# Antibody variants against an HTH iclR-type domain-containing protein

The target is an HTH iclR-type domain-containing protein from Campylobacterota.

Target sequence (residues unprefixed): MSKNNGKFDLVFTTIIHKSRISHGLSNNDYCIANAIYHLSNNPDSKFKGWYFGKTETLAKMFEFSRATAYNCVQTLIEKGLVEKDIESGFLRTSKLWWSDFVNNTIVNKSKN

Starting antibody Fv (heavy chain H: and light chain L:, each numbered sequentially): VH: EVQLVQSGAEVKKPGESLKISCKGSGYDFAYAPVGWVRQMPGKGLEWMGDILPEFSEIYYSEKFKVQVTISADKSISTAYLQWSSLKASDTAMYYCARSSWAKLDALDYWGQGTLVTVSS VL: DIVMTQTPLSLSVTPGQPASISCRSSQSLLTKHGTNFLHWYLQKPGQSPQLLIYEASKRYEGVPDRFSGSGSGTDFTLKISRVEAEDVGVYYCMQVLQEPETFGQGTKVEIK

The predicted pose of the binder on its target:
């Protein structure tokens, strides 16, 4: 984030609609999960694999209200796609997110 | 144990500069926001802004945006609040506080406060 | 800005009697997932504020169970079931839904 000149480098979000629909996600839910995924993979972070930014930061990224961003995060937790550490409140995407939204490239490539 | 220790009380004249500090210990300082709260004499609490030290990500209340500068030095676990030119109306108690993401951004640990007195 | 209004501004209580403090927001602090973006603080005489209640109703670690928070949306209440001498101070509600975060004016609780 700040180590990349303070810019969030997520210029677009590629939405895999088959996976989104099968998990009952809105487009906004998907955008938030994908942002958490990419931001948690910051190689300069002491807490590699975790997102520790403010909910407001996620909101501003997509011009959502803070409440909208929070609602998306809660939906993702309820669906098992995002995990929250009880003590710190840090977020990460789950193994289910990785399997169905990241590692399932064959499904995307097999689309006609 | 989590602690926030602020710099000592200041007595200043209008027009002088000032930088007060808030040193955090007992937690990963860079990874939790530090907020600043003003309390004018005999008045309530006012949120001024906060900083996430890891990225120097700063948010100001619009009221305070041009009046103060918030900063941090994560290498020494310290957040700062500074004025380039103090006014008598800056006389107040200033608190730093840690924001907790686990508690929906509640301010769960507070510094002891720094009293700033600005008088001719 | 979200305006937080506390009533009463001052309260004198006989020791051992209950106290009730109201906090009203100018707009709803409730999300669709049932979370209220409202916290309560106590500032004892000569001390820094301390967190009492977060998310409207959750007691912070170490806070006695005579303190309880309730309410939702725009109307919130802090109750002290039996006021003790150590409960003297100024109580503040705070919304964290929208920047800038805002406090109520404070309610001063004194012992008769």
């Amino acid at each position: 984030m700040s180590k990349n000149n303070g810019k969030f480098d997520l210029v677009f979000t590629t939405i895999i609609h088959k996976s989104r629909i099968s998990h009952g996600l809105s487009n906004n839910d998907y955008c938030i999960a994908n942002a958490i995924y990419h931001l948690s993979n910051n190689p300069d972070s002491k807490f590699k694999g975790w997102y520790f930014g403010k909910t407001e930061t996620l909101a501003k990224m997509f011009e959502f209200s803070r409440a909208t961003a929070y609602n998306c995060v809660q939906t993702l937790i309820e669906k098992g796609l995002v995990e929250k550490d009880i003590e710190s409140g840090f977020l990460r995407t789950s193994k289910l997110w990785w399997s169905d939204f990241v590692n399932n490239t064959i499904v995307n490539k097999s689309k006609n | 144990e989590v602690q926030l220790v602020q710099s000592g009380a200041e007595v200043k004249k209008p027009g002088e500069s000032l930088k007060i500090s808030c040193k955090g210990s007992g937690y990963d300082f860079a990874y939790a926001p530090v907020g600043w709260v003003r309390q004018m004499p005999g008045k309530g609490l006012e949120w001024m802004g906060d900083i996430l030290p890891e990225f120097s990500e700063i948010y100001y209340s619009e009221k305070f945006k041009v009046q103060v500068t918030i900063s941090a030095d994560k290498s020494i676990s310290t957040a700062y609040l500074q004025w380039s030119s103090l006014k008598a109306s800056d006389t107040a108690m200033y608190y730093c506080a840690r924001s907790s993401w686990a508690k929906l951004d509640a301010l769960d640990y507070w510094g002891q406060g720094t009293l700033v007195t600005v008088s001719s | 800005d979200i305006v937080m209004t506390q009533t009463p501004l001052s309260l004198s209580v006989t020791p051992g009697q209950p106290a009730s403090i109201s906090c009203r927001s100018s707009q709803s602090l409730l999300t669709k997932h049932g979370t209220n973006f409202l916290h309560w603080y106590l500032q004892k005489p000569g001390q820094s504020p301390q967190l009492l209640i977060y998310e409207a109703s959750k007691r912070y670690e170490g806070v006695p169970d005579r303190f309880s928070g309730s309410g939702s949306g725009t109307d919130f209440t802090l109750k002290i079931s039996r006021v003790e001498a150590e409960d003297v101070g100024v109580y503040y509600c705070m919304q964290v839904l929208q920047e800038p975060e805002t406090f109520g004016q404070g309610t001063k609780v004194e012992i008769k």

All structures and shifts in binding described here come from computational prediction, not from measurement.

## Design 1: phenylalanine in place of H:Glu54, glutamate in place of H:Tyr59

Phenylalanine in place of H:Glu54 and glutamate in place of H:Tyr59 bring a large predicted gain. Both sit in CDR-H2. H:Glu54 rests only against the target's Phe52, whereas the new ring also reaches Asn42, Asp44 and Ser45. Position 59 trades packing against Lys54, Glu56 and Lys60 and a hydrogen bond to Thr57 for a salt bridge with Lys60. Broader aromatic packing and charge pairing could each contribute, and both changes enter the baseline.

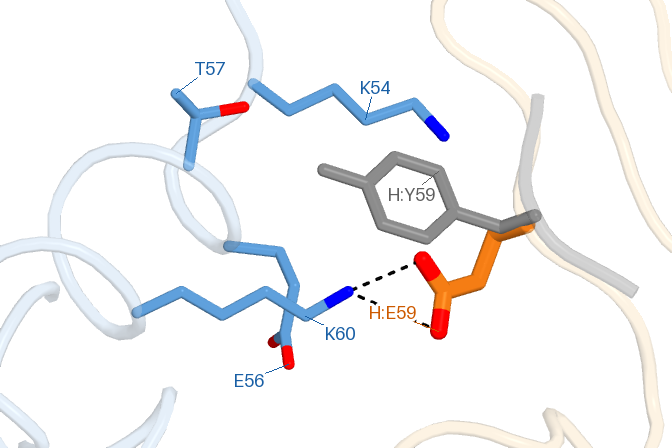
Glutamate (orange) in place of H:Tyr59 (gray), with target residues Lys54, Glu56, Thr57 and Lys60 in blue. Dashes in these pictures mark polar contacts in a single prediction; the text follows the consensus of the predictions, so the two can differ.

## Design 2: arginine in place of H:Glu59

With arginine in place of H:Glu59, predicted affinity is about the same. The salt bridge switches from Lys60 to Glu56, and L:Glu99 picks up Lys60, although the arginine lies near the like charges of Lys54 and Arg66. This patch of mixed charge apparently offers a partner for either sign. The baseline keeps glutamate.

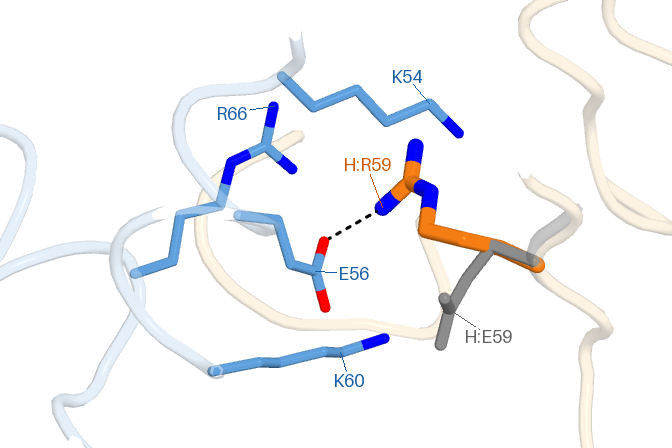
Arginine in place of H:Glu59, beside the target's Lys54, Glu56, Lys60 and Arg66.

## Design 3: glutamine in place of H:Ala102, tryptophan in place of L:Thr31

Glutamine in place of H:Ala102, together with tryptophan in place of L:Thr31, is predicted to destabilize the complex severely. In the baseline, the CDR-H3 alanine grazes the stretch from Ile86 to Gly89, and the CDR-L1 threonine just brushes Asn71. Larger side chains may not fit, but the variant cannot be placed reliably on the target, so its contacts offer no explanation. Neither change is kept.

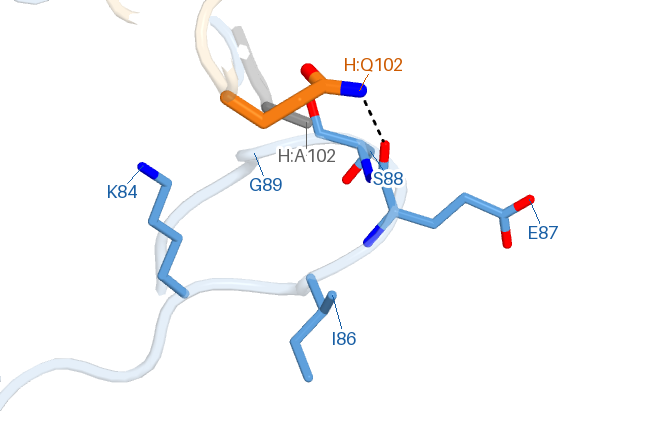
Glutamine in place of H:Ala102, with the target's Lys84 and Ile86 to Gly89.

## Design 4: phenylalanine in place of H:Ala32, isoleucine in place of H:Ser99

Predicted affinity is higher with phenylalanine in place of H:Ala32 and isoleucine in place of H:Ser99. The CDR-H1 alanine has no lasting contact with the target, while the ring reaches Ser88 and Phe90. Position 99 stays off the interface, and L:Glu99 forms a salt bridge with Arg66 as H:Asp105 loses its own. The added packing is a plausible cause, though isoleucine could help by shaping CDR-H3. Both changes join the baseline.

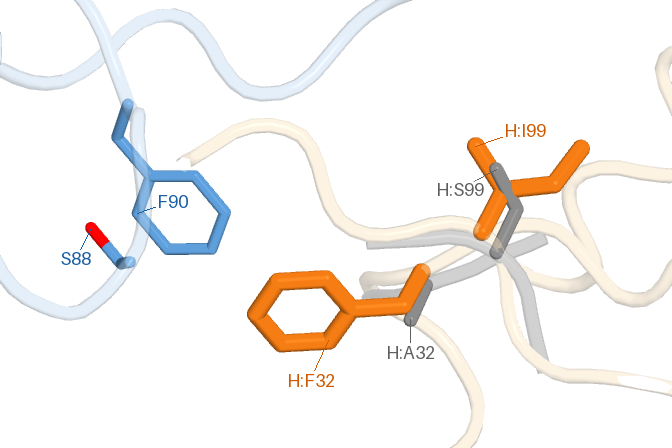
Phenylalanine in place of H:Ala32 and isoleucine in place of H:Ser99, with the target's Ser88 and Phe90.

## Design 5: serine in place of H:Asp28, tyrosine in place of H:Glu57

The predicted effect of serine in place of H:Asp28 and tyrosine in place of H:Glu57 is negative. Serine still lies against Phe47 but reduces the Lys46 salt bridge to a hydrogen bond. Tyrosine leans on Asn4, giving up position 57's hydrogen bond to Thr57 and its backbone hydrogen bond to Lys54. Weaker polar contacts or the bulky ring may be responsible, and the baseline takes neither change.

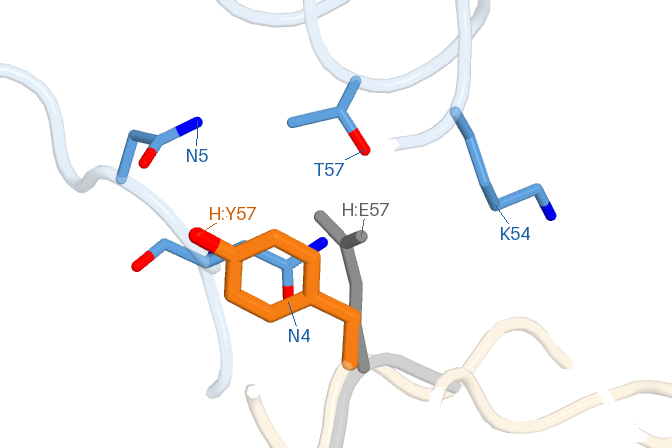
Tyrosine in place of H:Glu57, near the target's Asn4, Asn5, Lys54 and Thr57.

## Design 6: leucine in place of H:Trp101

Leucine in place of H:Trp101 is predicted to stabilize the complex. This CDR-H3 position loses its contact with Gly53 and its hydrogen bond to the Phe52 backbone, yet still nestles against Lys54, Gly89 and Phe90. Around it, H:Pro33 replaces H:Leu52 against Lys54, H:Phe55 meets Lys7, and H:Glu59 settles against Lys60. A smaller hydrophobic side chain may let the neighboring loops sit closer. Leucine becomes part of the baseline.

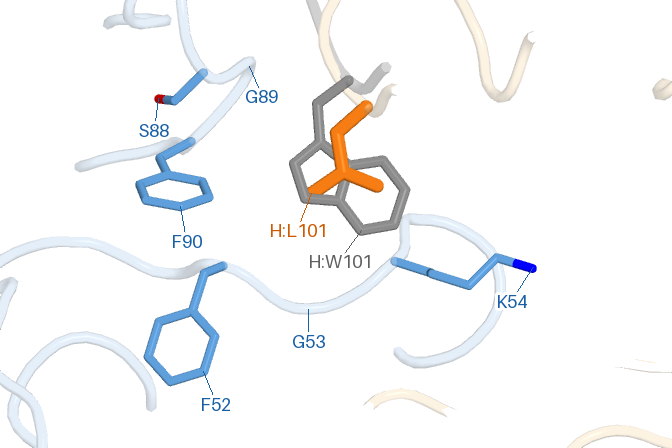
Leucine in place of H:Trp101, with the target's Phe52 to Lys54 and Ser88 to Phe90.

## Design 7: aspartate in place of H:Ser56, tyrosine in place of H:Glu59

Aspartate in place of H:Ser56 and tyrosine in place of H:Glu59 leave predicted affinity essentially unchanged. Position 56, previously without a steady partner, hydrogen bonds to Asn4 through its own backbone. Tyrosine exchanges the Lys60 salt bridge for a hydrogen bond to Thr57 and packing across Lys54, Glu56 and Lys60. The trade appears even, and the baseline stands.

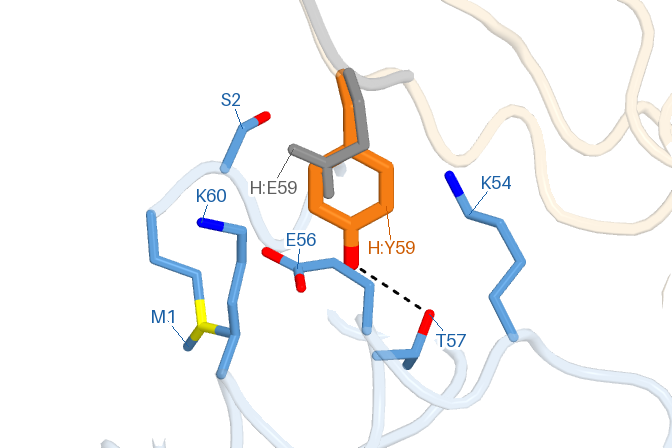
Tyrosine in place of H:Glu59, with target residues including Lys54, Glu56, Thr57 and Lys60.

## Design 8: aspartate in place of H:Glu57, tyrosine in place of H:Glu59

Pairing aspartate in place of H:Glu57 with tyrosine in place of H:Glu59 is predicted to be harmless, with no real gain. The shorter acid loses the Lys7 salt bridge and hardly reaches Thr57. Tyrosine cannot form the Lys60 salt bridge, but it lies against Glu56 and Lys60 and supplies its own hydrogen bond to Thr57, which may compensate. Neither change is carried forward.

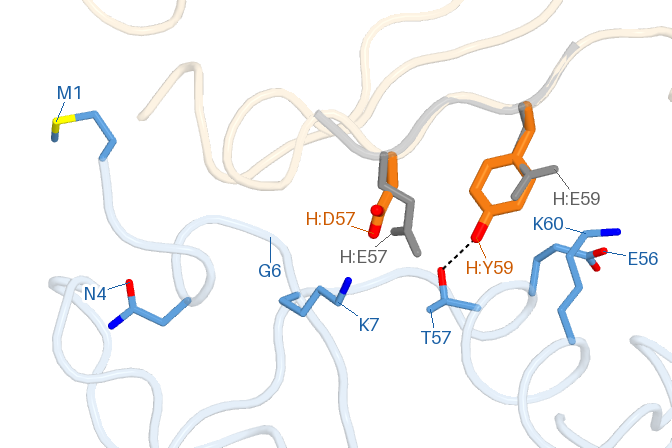
Aspartate in place of H:Glu57 and tyrosine in place of H:Glu59, near the target's Lys7, Glu56, Thr57 and Lys60.

## Design 9: leucine in place of H:Tyr31

Leucine in place of H:Tyr31 produces a large predicted loss. The CDR-H1 tyrosine fits against Ser45, Lys46, Phe47 and Phe52 and hydrogen bonds to the Lys46 backbone. Leucine keeps Phe47 and Phe52 and adds Phe90, but lets go of Ser45 and Lys46. H:Asp28 also loses its packing on Lys46 and Phe47, as does H:Phe32 on Ser88. Hydrophobic contact alone seems insufficient here, and tyrosine stays.

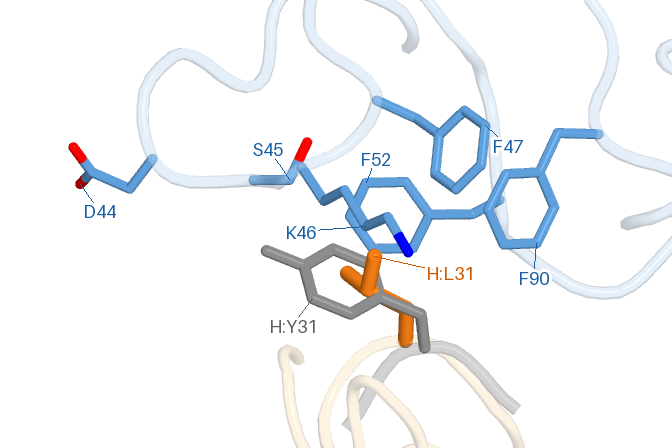
Leucine in place of H:Tyr31, with the target's Asp44 to Phe47, Phe52 and Phe90.

## Design 10: leucine in place of H:Glu57

The predicted effect of leucine in place of H:Glu57 is neutral. The Lys7 salt bridge and Thr57 hydrogen bond disappear, and leucine instead touches Gly6 and Phe8. Nonpolar packing near the target's N-terminus may offset the missing polar contacts. The baseline retains glutamate.

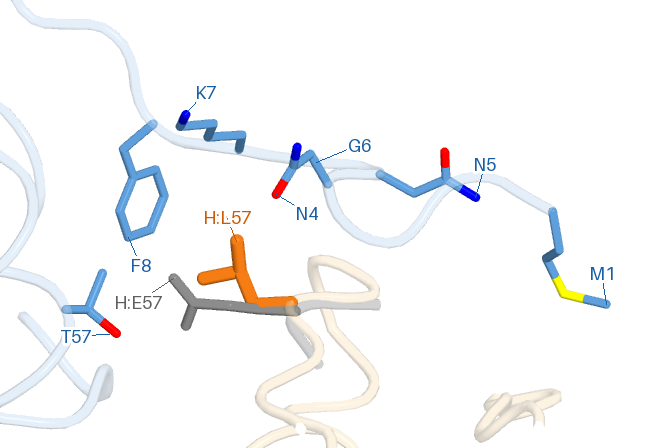
Leucine in place of H:Glu57, with target residues including Gly6, Lys7, Phe8 and Thr57.

## Design 11: asparagine in place of both H:Tyr31 and L:Phe37

With asparagine in place of both H:Tyr31 and L:Phe37, predicted affinity is far lower. H:Asn31 still meets Phe47 and Phe52 but loses Ser45 and Lys46, including the backbone hydrogen bond. In CDR-L1, L:Asn37 only skims Tyr70, which the phenylalanine presses against. Design 9 suggests that removing the tyrosine could explain much of this, though the light chain's share is unresolved. Both rings remain in the baseline.

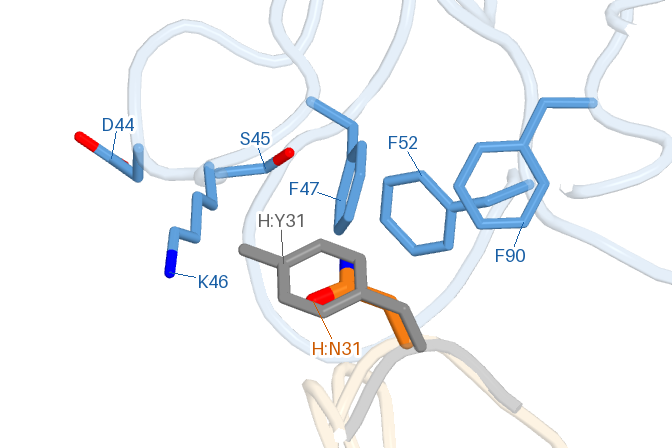
Asparagine in place of H:Tyr31, beside the target's Asp44 to Phe47, Phe52 and Phe90.

## Design 12: glycine in place of H:Asp28, leucine in place of H:Ile58

Glycine in place of H:Asp28 and leucine in place of H:Ile58 give no appreciable predicted gain or loss. Glycine gives up the Lys46 salt bridge and the packing against Lys46 and Phe47, while neither residue at position 58 engages the target. The salt bridge thus looks dispensable, as solvent-exposed ones often are, which hints that the tyrosine matters more in design 5. The baseline is unchanged.

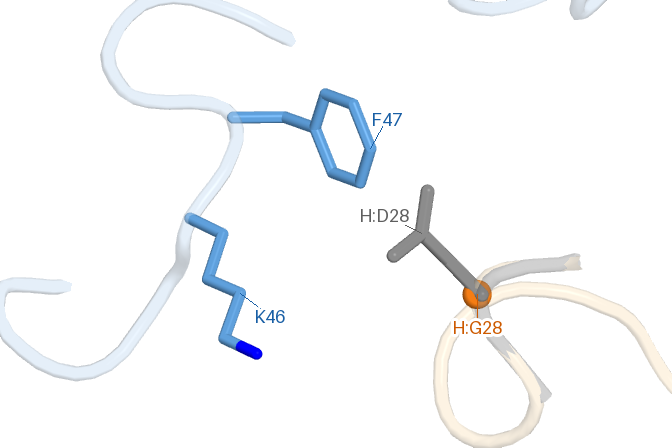
Glycine in place of H:Asp28, with the target's Lys46 and Phe47.

## Design 13: tyrosine in place of H:Phe54, phenylalanine in place of L:His33

Predicted affinity holds about level with tyrosine in place of H:Phe54 and phenylalanine in place of L:His33. The tyrosine keeps Asn42, Ser45 and Phe52, loses Asp44, and hydrogen bonds to the Ser45 backbone. L:Phe33 sacrifices histidine's hydrogen bond to Thr75 but still covers Asn71, Gln74 and Thr75 and extends to Glu78. Swapping ring for ring probably preserves enough packing. Neither change is adopted.

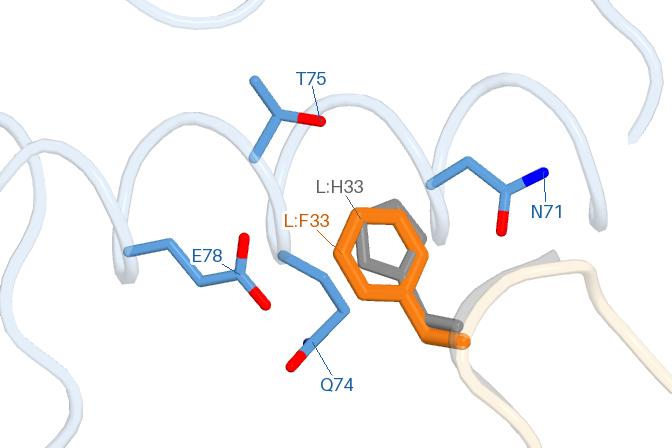
Phenylalanine in place of L:His33, alongside the target's Asn71, Gln74, Thr75 and Glu78.

## Design 14: asparagine in place of H:Leu52

Asparagine in place of H:Leu52 is predicted to be neither helpful nor harmful. Both side chains make only glancing contact with the target's Phe52 and Gly53, so a polar residue at this CDR-H2 position probably has little packing to disturb. The baseline keeps leucine.

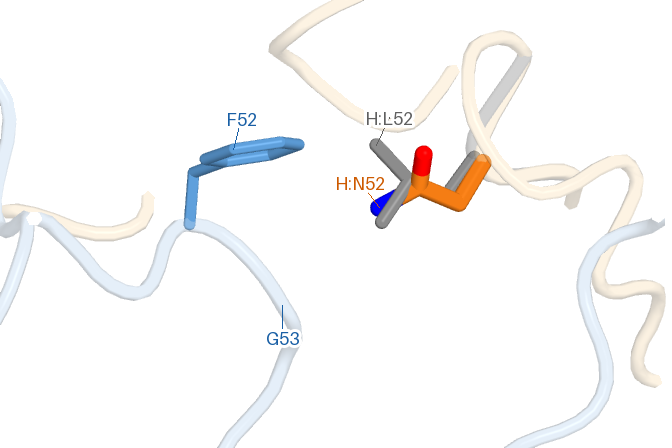
Asparagine in place of H:Leu52, next to the target's Phe52 and Gly53.

## What the predictions favor against this target

The best design overall is design 6, with far higher predicted affinity than the start and a confidently modelled interface. It carries H:Phe32, H:Phe54, H:Glu59, H:Ile99 and H:Leu101.

Final sequence: VH: EVQLVQSGAEVKKPGESLKISCKGSGYDFAYFPVGWVRQMPGKGLEWMGDILPFFSEIEYSEKFKVQVTISADKSISTAYLQWSSLKASDTAMYYCARISLAKLDALDYWGQGTLVTVSS VL: DIVMTQTPLSLSVTPGQPASISCRSSQSLLTKHGTNFLHWYLQKPGQSPQLLIYEASKRYEGVPDRFSGSGSGTDFTLKISRVEAEDVGVYYCMQVLQEPETFGQGTKVEIK

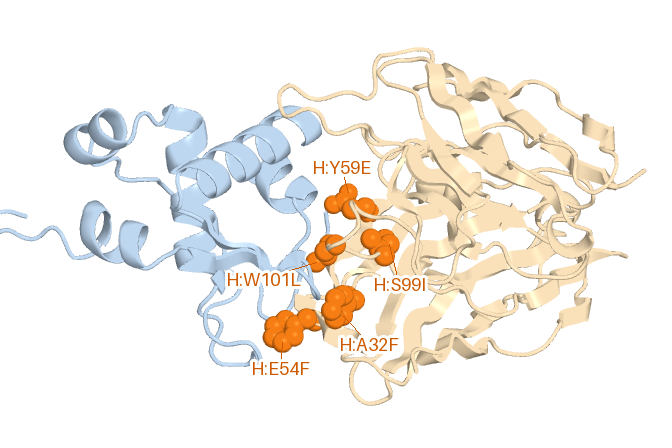
The final complex, with the target in pale blue, the binder in pale orange and side chains that differ from the start as orange spheres.

The predictions favor heavy-chain aromatic rings around the target's Phe47, Phe52 and Phe90. The clearest case is H:Tyr31, which combines ring packing with a hydrogen bond to the Lys46 backbone. H:Phe32 and H:Phe54 extend that coverage, although each arrives alongside another change, and tyrosine also appears acceptable at position 54. At heavy position 101, leucine is preferred to the bulkier tryptophan.

Along the target's helix, L:Phe37 and H:Leu104 meet Tyr70, and a ring at light position 33 covers Asn71, Gln74 and Thr75. H:Asp50 pairs with Lys54 and L:Glu101 with Arg66, though no design tests these salt bridges. Other charges look negotiable: heavy position 59 accepts glutamate, arginine or tyrosine, position 57 accepts glutamate, aspartate or leucine, and position 28 tolerates glycine.

The predictions disfavor smaller, nonaromatic replacements for H:Tyr31, enlarging H:Ala102 and L:Thr31 together, and combining H:Ser28 with H:Tyr57.